Mutating a minibinder against a STAS/SEC14 domain-containing protein from Cytophagales

Target sequence: MQLYKDNNLTIKYAKESSTLLMTWSGYTNDDTYCNLIDLINKLMVANKVKRTLHDVREHKGITPKSQDYAAELSLEFRQKHWQMDKRAMVIKPDHDVFSKYGVQRFVKKVEDIDYEGQRREFFDDVEEAYAWIMG

Starting binder: GTEILRNADDEPVAVFDDRSSVPERVERYRREFGVTVTFLGLYPSRRAKRTYWIYRAEGATEEILAEIAAD

Computed backbone of the complex, before any changes:
């Protein structure tokens, strides 16, 4: 079920797995990215989502400020308001330097919150990621 | 402002910010419009500096949703 679509983001919901599926593309400035993250989180609450999959293979990059915002929200939102089961991220196997560094910064900032039973995994293939979501 | 979203079942979802007393607003909508409103959760947005209160609004017509959004 498609819940949202624009030039940078398509959001779908897989009811069978309670999974929100985000496919990112193009470049996002800070305002666009942060607004879309807010929308994603609103839809996570609205659908009582347990799992997320972010496909960032065609996302051309985000600024350090946008990465920090996403990390801060993950820490605060998960700890206080919502239990998540699994978070999958799909990246290119040989990511360009800016996108790869963005993912590495994000992972470093969120490592501590994953100790609470939430699982986070990285994949280079969306079908493999979703198989893990289901598994 | 109050935003109206749709969930995966195409049900209306009202997103209230905390600039006013949200439980009292929701109770007024129940009385005045006869809508069934179910609290779904909070979303504290640091960028917006607002906590969003998220409710499912069953039985609301498009006209009632427009009234809620404009309120």
């Amino acid at each position: 079920m498609q819940l949202y679509k624009d030039n940078n983001l398509t959001i779908k919901y897989a009811k069978e797995s309670s999974t929100l599926l985000m496919t990112w593309s193009g470049y996002t400035n800070d305002d666009t990215y942060c607004n879309l993250i807010d929308l994603i989180n609103k839809l996570m609450v609205a659908n009582k989502v347990k799992r997320t999959l972010h496909d960032v293979r065609e996302h051309k990059g985000i600024t350090p400020k946008s990465q920090d915002y996403a990390a801060e929200l993950s820490l605060e939102f998960r700890q206080k308001h919502w239990q998540m089961d699994k978070r999958a991220m799909v990246i290119k196997p040989d990511h360009d330097v800016f996108s790869k560094y963005g993912v590495q910064r994000f992972v470093k900032k969120v490592e501590d919150i994953d100790y609470e039973g939430q699982r986070r995994e990285f994949f280079d293939d969306v079908e493999e990621a979703y198989a893990w979501i289901m598994g | 402002g109050t935003e109206i979203l749709r969930n995966a079942d195409d049900e209306p979802v009202a997103v209230f910010d905390d600039r006013s007393s949200v439980p009292e607003r929701v109770e007024r909508y129940r009385r005045e419009f006869g809508v069934t409103v179910t609290f779904l959760g909070l979303y504290p947005s640091r960028r917006a500096k607002r906590t969003y209160w998220i409710y499912r609004a069953e039985g609301a017509t498009e006209e009632i949703l427009a009234e809620i959004a404009a309120d």

The site on the target lay mainly on two helical stretches, Asp31 to Asn47 and Tyr69 to His81, with Met1, Tyr13 and Lys15 to one side. The binder faced it with strands and loops. All structures and binding effects described here were computed, not measured. Each design was made from, and compared with, the best so far, called the template. Mutated residues always belong to the binder, and their contact partners to the target.

1. Isoleucine in place of Glu3, with histidine in place of Tyr43, ranked lower. Glu3 had formed a salt bridge with target Lys42, while Tyr43 had hydrogen-bonded to Asp38 and rested against Asn41, Lys42, Leu73 and Phe77. The binder now adopted a different pose, with Ile3 lacking a steady partner and His43 meeting Asp125 and Glu127.

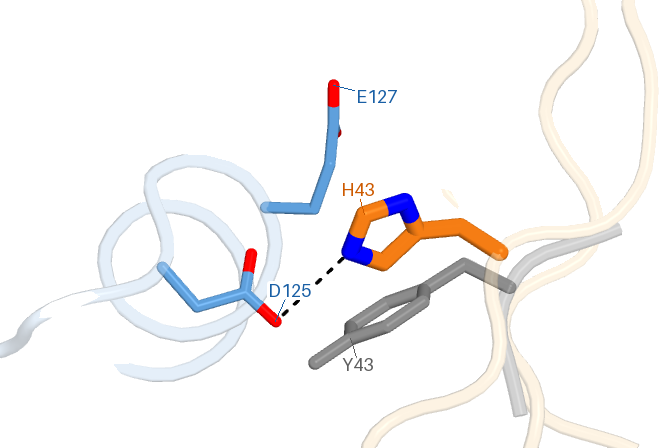
Histidine in place of Tyr43 near target Asp125 and Glu127, with the old binder laid onto the new pose (old side chain gray, new orange, target blue). Here and below, any dashes link polar atoms that lie close in one sampled model; the text counts only contacts that most of the models share.

2. Asparagine in place of Asp10, with histidine in place of Arg47, was strongly favored by the calculation. Asn10 only grazed target Met1. His47 kept the arginine's contacts with Cys34, Asn35 and Tyr69 and added a hydrogen bond to Asp31; a compact ring able to donate and accept hydrogen bonds plausibly suited this spot. Elsewhere, binder Leu5 reached target Leu43 and binder Arg46 paired with Glu72, although some packing around target Leu73, Phe77 and His81 was lost. This design became the template.

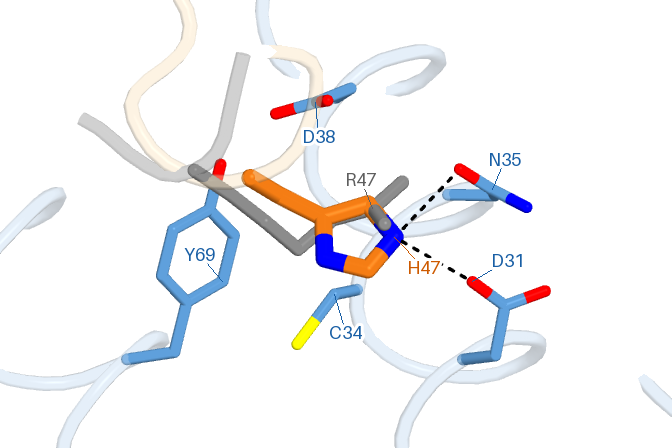
Histidine in place of Arg47, with target Asp31, Cys34, Asn35, Asp38 and Tyr69.

3. Isoleucine in place of Leu42 and lysine in place of Ile54 underperformed badly in silico. The binder could not be placed reliably. Leu42 had been peripheral, but Ile54 had packed against target Lys42, Val45 and Ala46, so a positive charge on this largely nonpolar patch was the likelier cause.

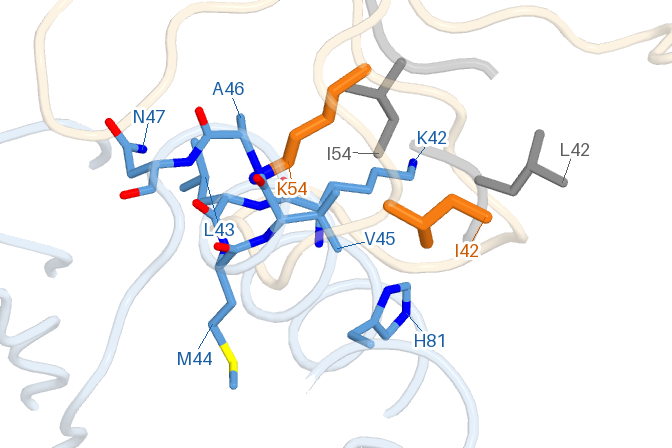
Lysine at 54 and isoleucine at 42, laid onto the template's pose near target Lys42, Val45, Ala46 and His81.

4. With glutamate in place of Pro44 and tryptophan in place of Ile54, predicted binding was much weaker, and no dependable pose emerged. Pro44 had leaned on target Lys80. Tryptophan, though hydrophobic, may have been too bulky for the space beside Val45 and Ala46, but the glutamate could also have contributed.

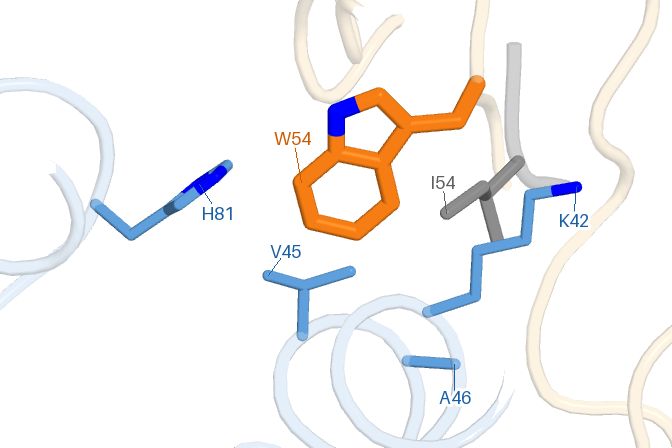
Tryptophan in place of Ile54, with target Lys42, Val45, Ala46 and His81.

5. Aspartate in place of Asn10 and leucine in place of Tyr43 were predicted to be harmless together, and the template was retained. Leu43 gave up the hydrogen bond to target Asp38 but still packed on Asn41 and Lys42, suggesting that nonpolar bulk mattered more than the hydroxyl. Restoring Asp10 without evident cost also pointed to His47 as the main source of the gain in design 2.

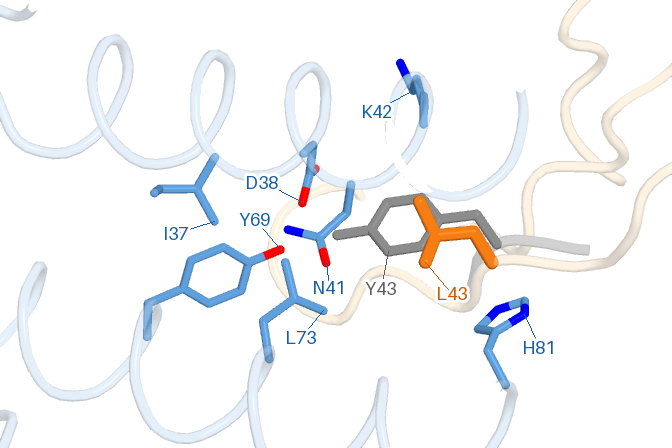
Leucine in place of Tyr43, with target Asp38, Asn41 and Lys42 among its neighbors.

6. Lysine in place of Ala8, with serine in place of Ala48, ranked far lower. No convincing complex was found. Ala48 had only brushed target Asp38, whereas Ala8 had sat against Tyr13 with its backbone hydrogen-bonded to Asn47. A long cationic side chain may have fitted poorly there, close to target Lys15.

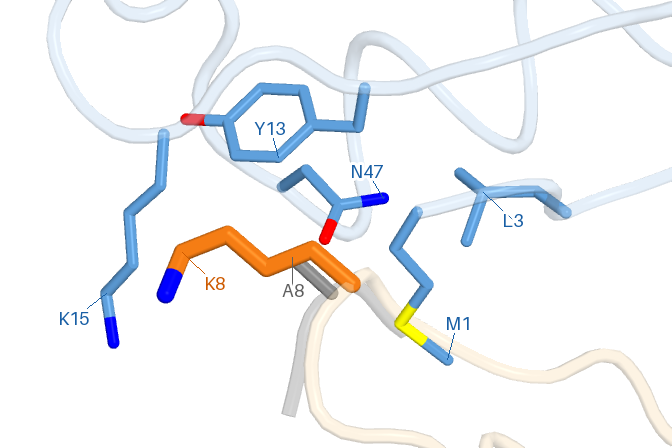
Lysine in place of Ala8, laid onto the template's pose near target Tyr13, Lys15 and Asn47.

7. Serine in place of Asp9 and methionine in place of Arg46 were heavily disfavored by the calculation. Asp9 had paired with target Lys15, and Arg46 with Glu72 and Glu76. Neutral replacements could form no such salt bridges, which may explain why the pose became uncertain.

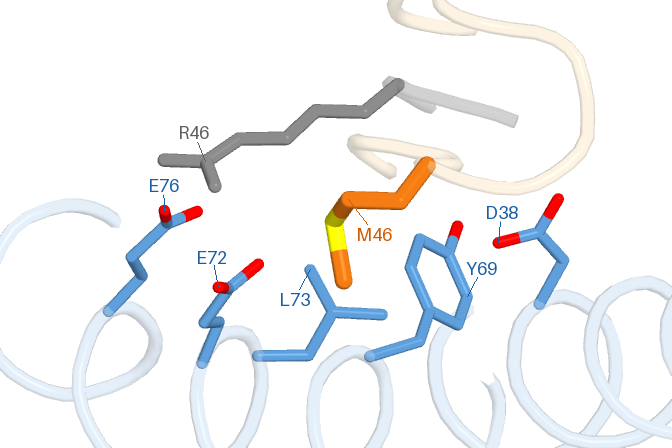
Methionine in place of Arg46, laid onto the template's pose near target Tyr69, Glu72 and Glu76.

8. Leucine in place of Gly41, with serine in place of Tyr43, was predicted to be very harmful, and the binder found no reliable position. Serine was probably too small to reproduce the tyrosine's packing on target Asp38, Asn41 and Lys42. Leucine also added bulk where glycine had just skimmed Val45.

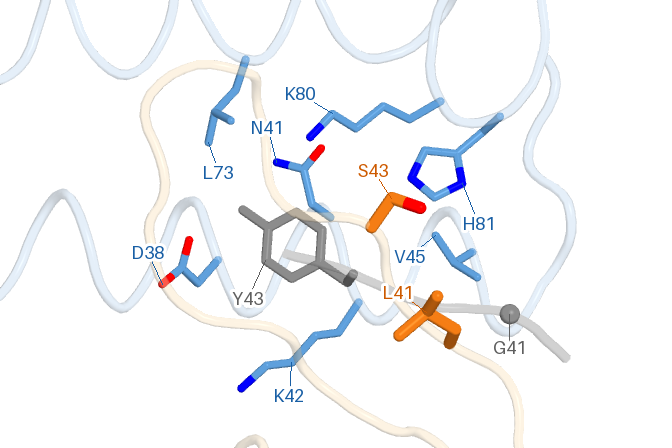
Serine at 43 and leucine at 41, laid onto the template's pose near target Asp38, Asn41, Lys42 and Val45.

9. Leucine in place of Asp9 and isoleucine in place of Leu42 ranked much lower. Leu9 merely grazed target Met1 and Lys15, and the salt bridge was gone. Ile42 stayed as marginal as the leucine had been. The lost charge pair was the visible explanation, although both designs containing Ile42 fared poorly.

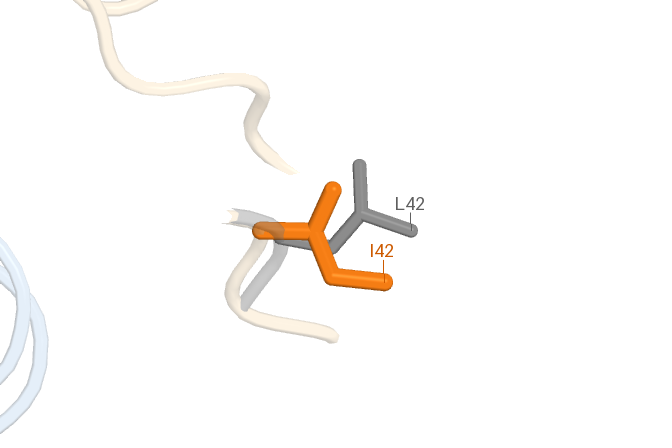
Isoleucine in place of Leu42, with no target residue close enough to be drawn.

10. Valine in place of Ala14, with alanine in place of Pro44, outperformed the template in silico. Position 14 had no steady target contact before or after, and Ala44 touched Lys80 less than the proline had. Binder His47 gained a backbone hydrogen bond to Tyr69, while binder Val15 left Lys42. The contacts did not clearly explain the gain, but both residues lay in strands, where valine is generally at home and proline is not. This design became the template.

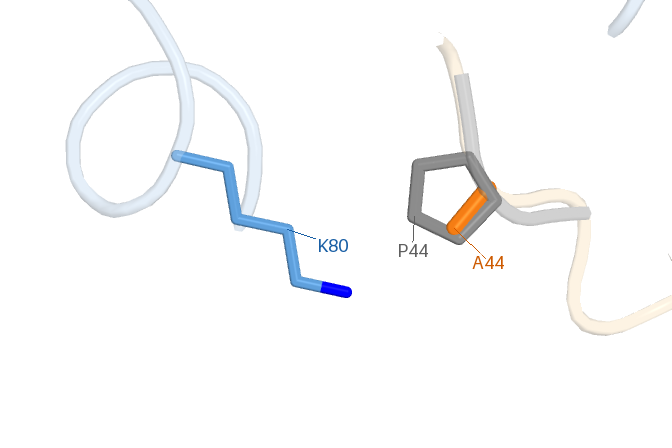
Alanine in place of Pro44, beside target Lys80.

11. Arginine in place of Glu3 and valine in place of Arg46 made predicted binding far weaker. Arg3 put a positive charge beside target Lys42, replacing an attraction with a likely repulsion. Val46 lost the salt bridges to Glu72 and Glu76 and scarcely reached Tyr69. The backbone hydrogen bond from binder His47 to Tyr69 also disappeared.

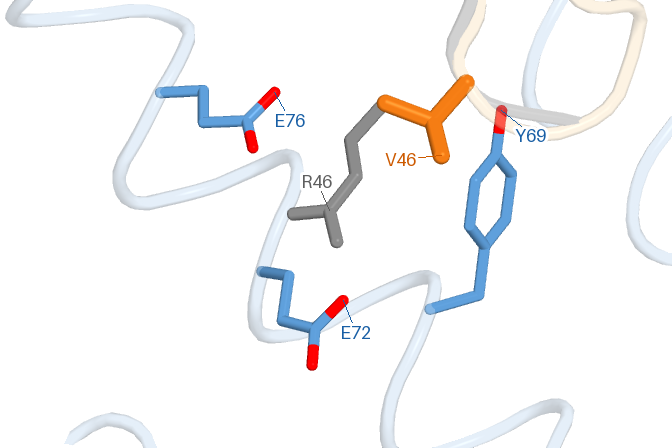
Valine in place of Arg46, with target Tyr69, Glu72 and Glu76.

12. Phenylalanine in place of Ala8, with tryptophan in place of Tyr52, was disfavored by the calculation. Phe8 kept the alanine's contacts and added packing on target Asn47 and Val49; Trp52 stayed on Lys42 and added Asp38. Binder His47, however, lost its backbone hydrogen bond to Tyr69. The larger rings may have shifted the binder slightly.

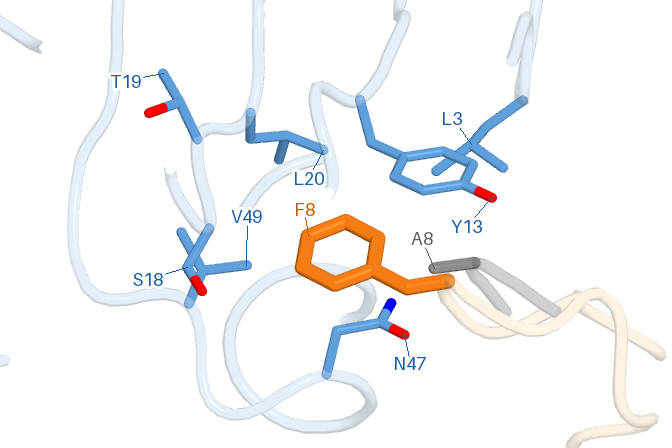
Phenylalanine in place of Ala8, with target Tyr13, Asn47 and Val49 among its neighbors.

13. Serine in place of both Tyr43 and Ala44 ranked far lower. Ser44 gained a hydrogen bond to target Lys80, and the backbone of binder Leu42 gained one to His81. Ser43, however, kept only the contact with Lys42, losing Asp38 and Asn41. The new polar contacts apparently could not make up for a large side chain.

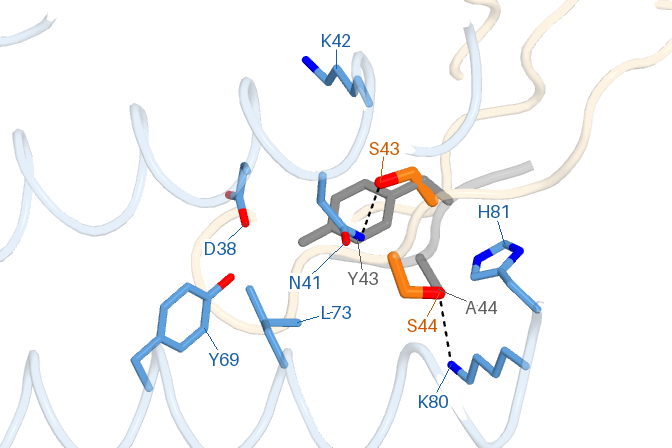
Serines at 43 and 44, with target Asp38, Asn41, Lys42, Lys80 and His81.

14. Leucine in place of Arg46 and arginine in place of His47 underperformed in silico. Leu46 traded salt bridges for packing on target Tyr69, Glu72 and Leu73. Arg47 formed a salt bridge with Asp31 but lacked the histidine's hydrogen bonds to Asn35 and Tyr69. Moving the positive charge one position along the loop thus seemed a poor exchange.

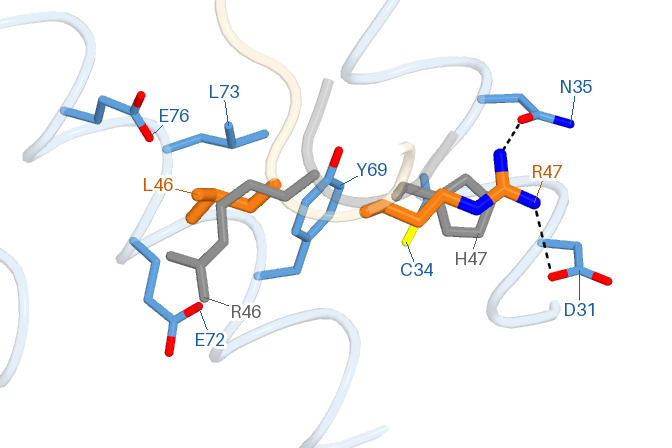
Leucine at 46 and arginine at 47, with target Asp31, Asn35, Tyr69, Glu72 and Glu76.

15. Tyrosine in place of Glu3, with lysine in place of Tyr43, was strongly disfavored by the calculation, leaving no trustworthy pose. Both original residues had engaged target Lys42. The mutations removed its acidic partner and probably brought a like charge near it, which nearby Asp38 seemingly did not offset.

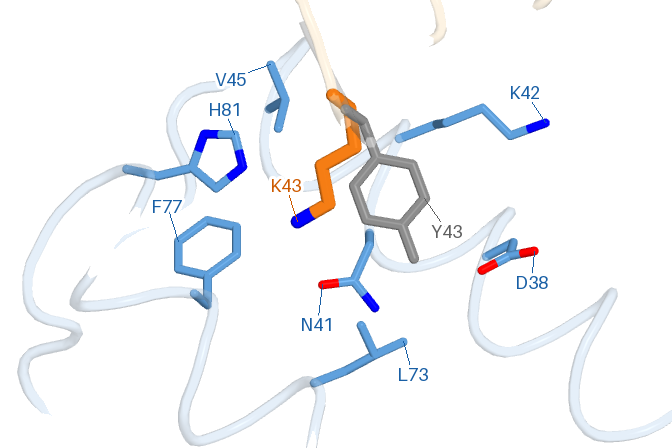
Lysine in place of Tyr43, laid onto the template's pose near target Asp38, Asn41 and Lys42.

16. Aspartate in place of Asn7 and glutamate in place of Leu42 were predicted to be helpful. Contacts were unchanged and faint: position 7 lay near target Met1, Leu3 and Asn47, and position 42 near Val45 and His81. They did not explain the gain, though added negative charge may have complemented the lysines around the site. This design became the template.

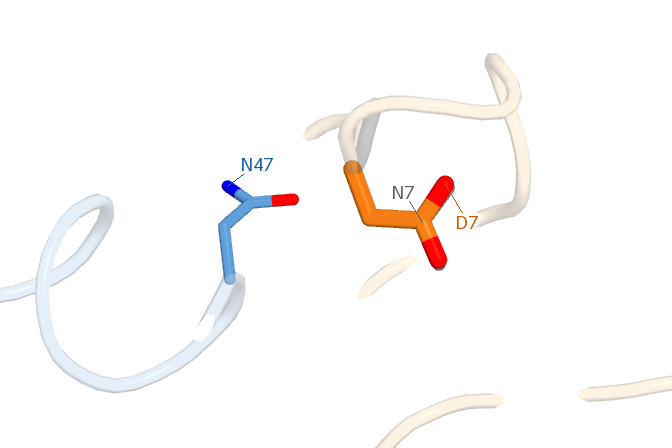
Aspartate in place of Asn7, beside target Asn47.

17. Tyrosine in place of Glu42, with isoleucine in place of Arg46, ranked lower. Tyr42 packed on target His81 and hydrogen-bonded to it through the backbone. Ile46 rested on Tyr69 and Glu76 but could not keep the arginine's salt bridge to Glu76. Once again, extra packing appeared not to repay lost charge.

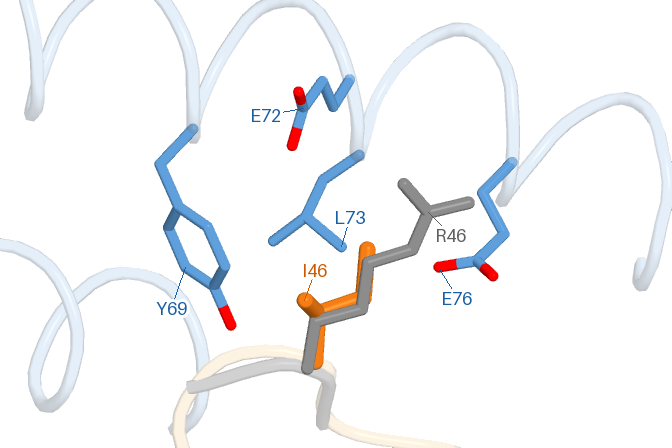
Isoleucine in place of Arg46, with target Tyr69, Glu72, Leu73 and Glu76.

Design 16 was the best overall, ranking far above the start with a confidently predicted interface. It carried Asp7, Asn10, Val14, Glu42, Ala44 and His47.

Final binder: GTEILRDADNEPVVVFDDRSSVPERVERYRREFGVTVTFLGEYASRHAKRTYWIYRAEGATEEILAEIAAD

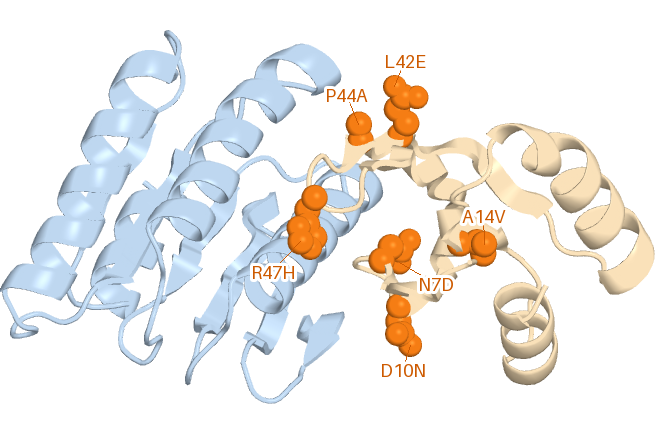
The final complex, with the target pale blue, the binder pale orange and side chains that differ from the start as orange spheres.

Because mutations came in pairs, the preferences at single positions remain inferences. The predictions favored complementary charges: binder Glu3 against target Lys42, Asp9 against Lys15, and Arg46 against Glu76. They favored histidine at binder position 47, among target Asp31, Asn35 and Tyr69, and a large, uncharged residue at 43, either tyrosine or leucine, against Asn41 and Lys42.

Binder Ile54 supplied moderate hydrophobic bulk over target Val45 and Ala46, and a small Ala8 sat against Tyr13. The untested binder residues Leu5, Val13 and Leu40 added nonpolar packing, and Ser45 hydrogen-bonded to target Asp38 and Tyr69. Acidic residues at the edge, at binder positions 7 and 42, were favored together. The predictions argued against neutralizing the salt bridges, placing positive charge near the target's lysines, shrinking binder residue 43 to serine, and putting larger rings at 8, 52 or 54.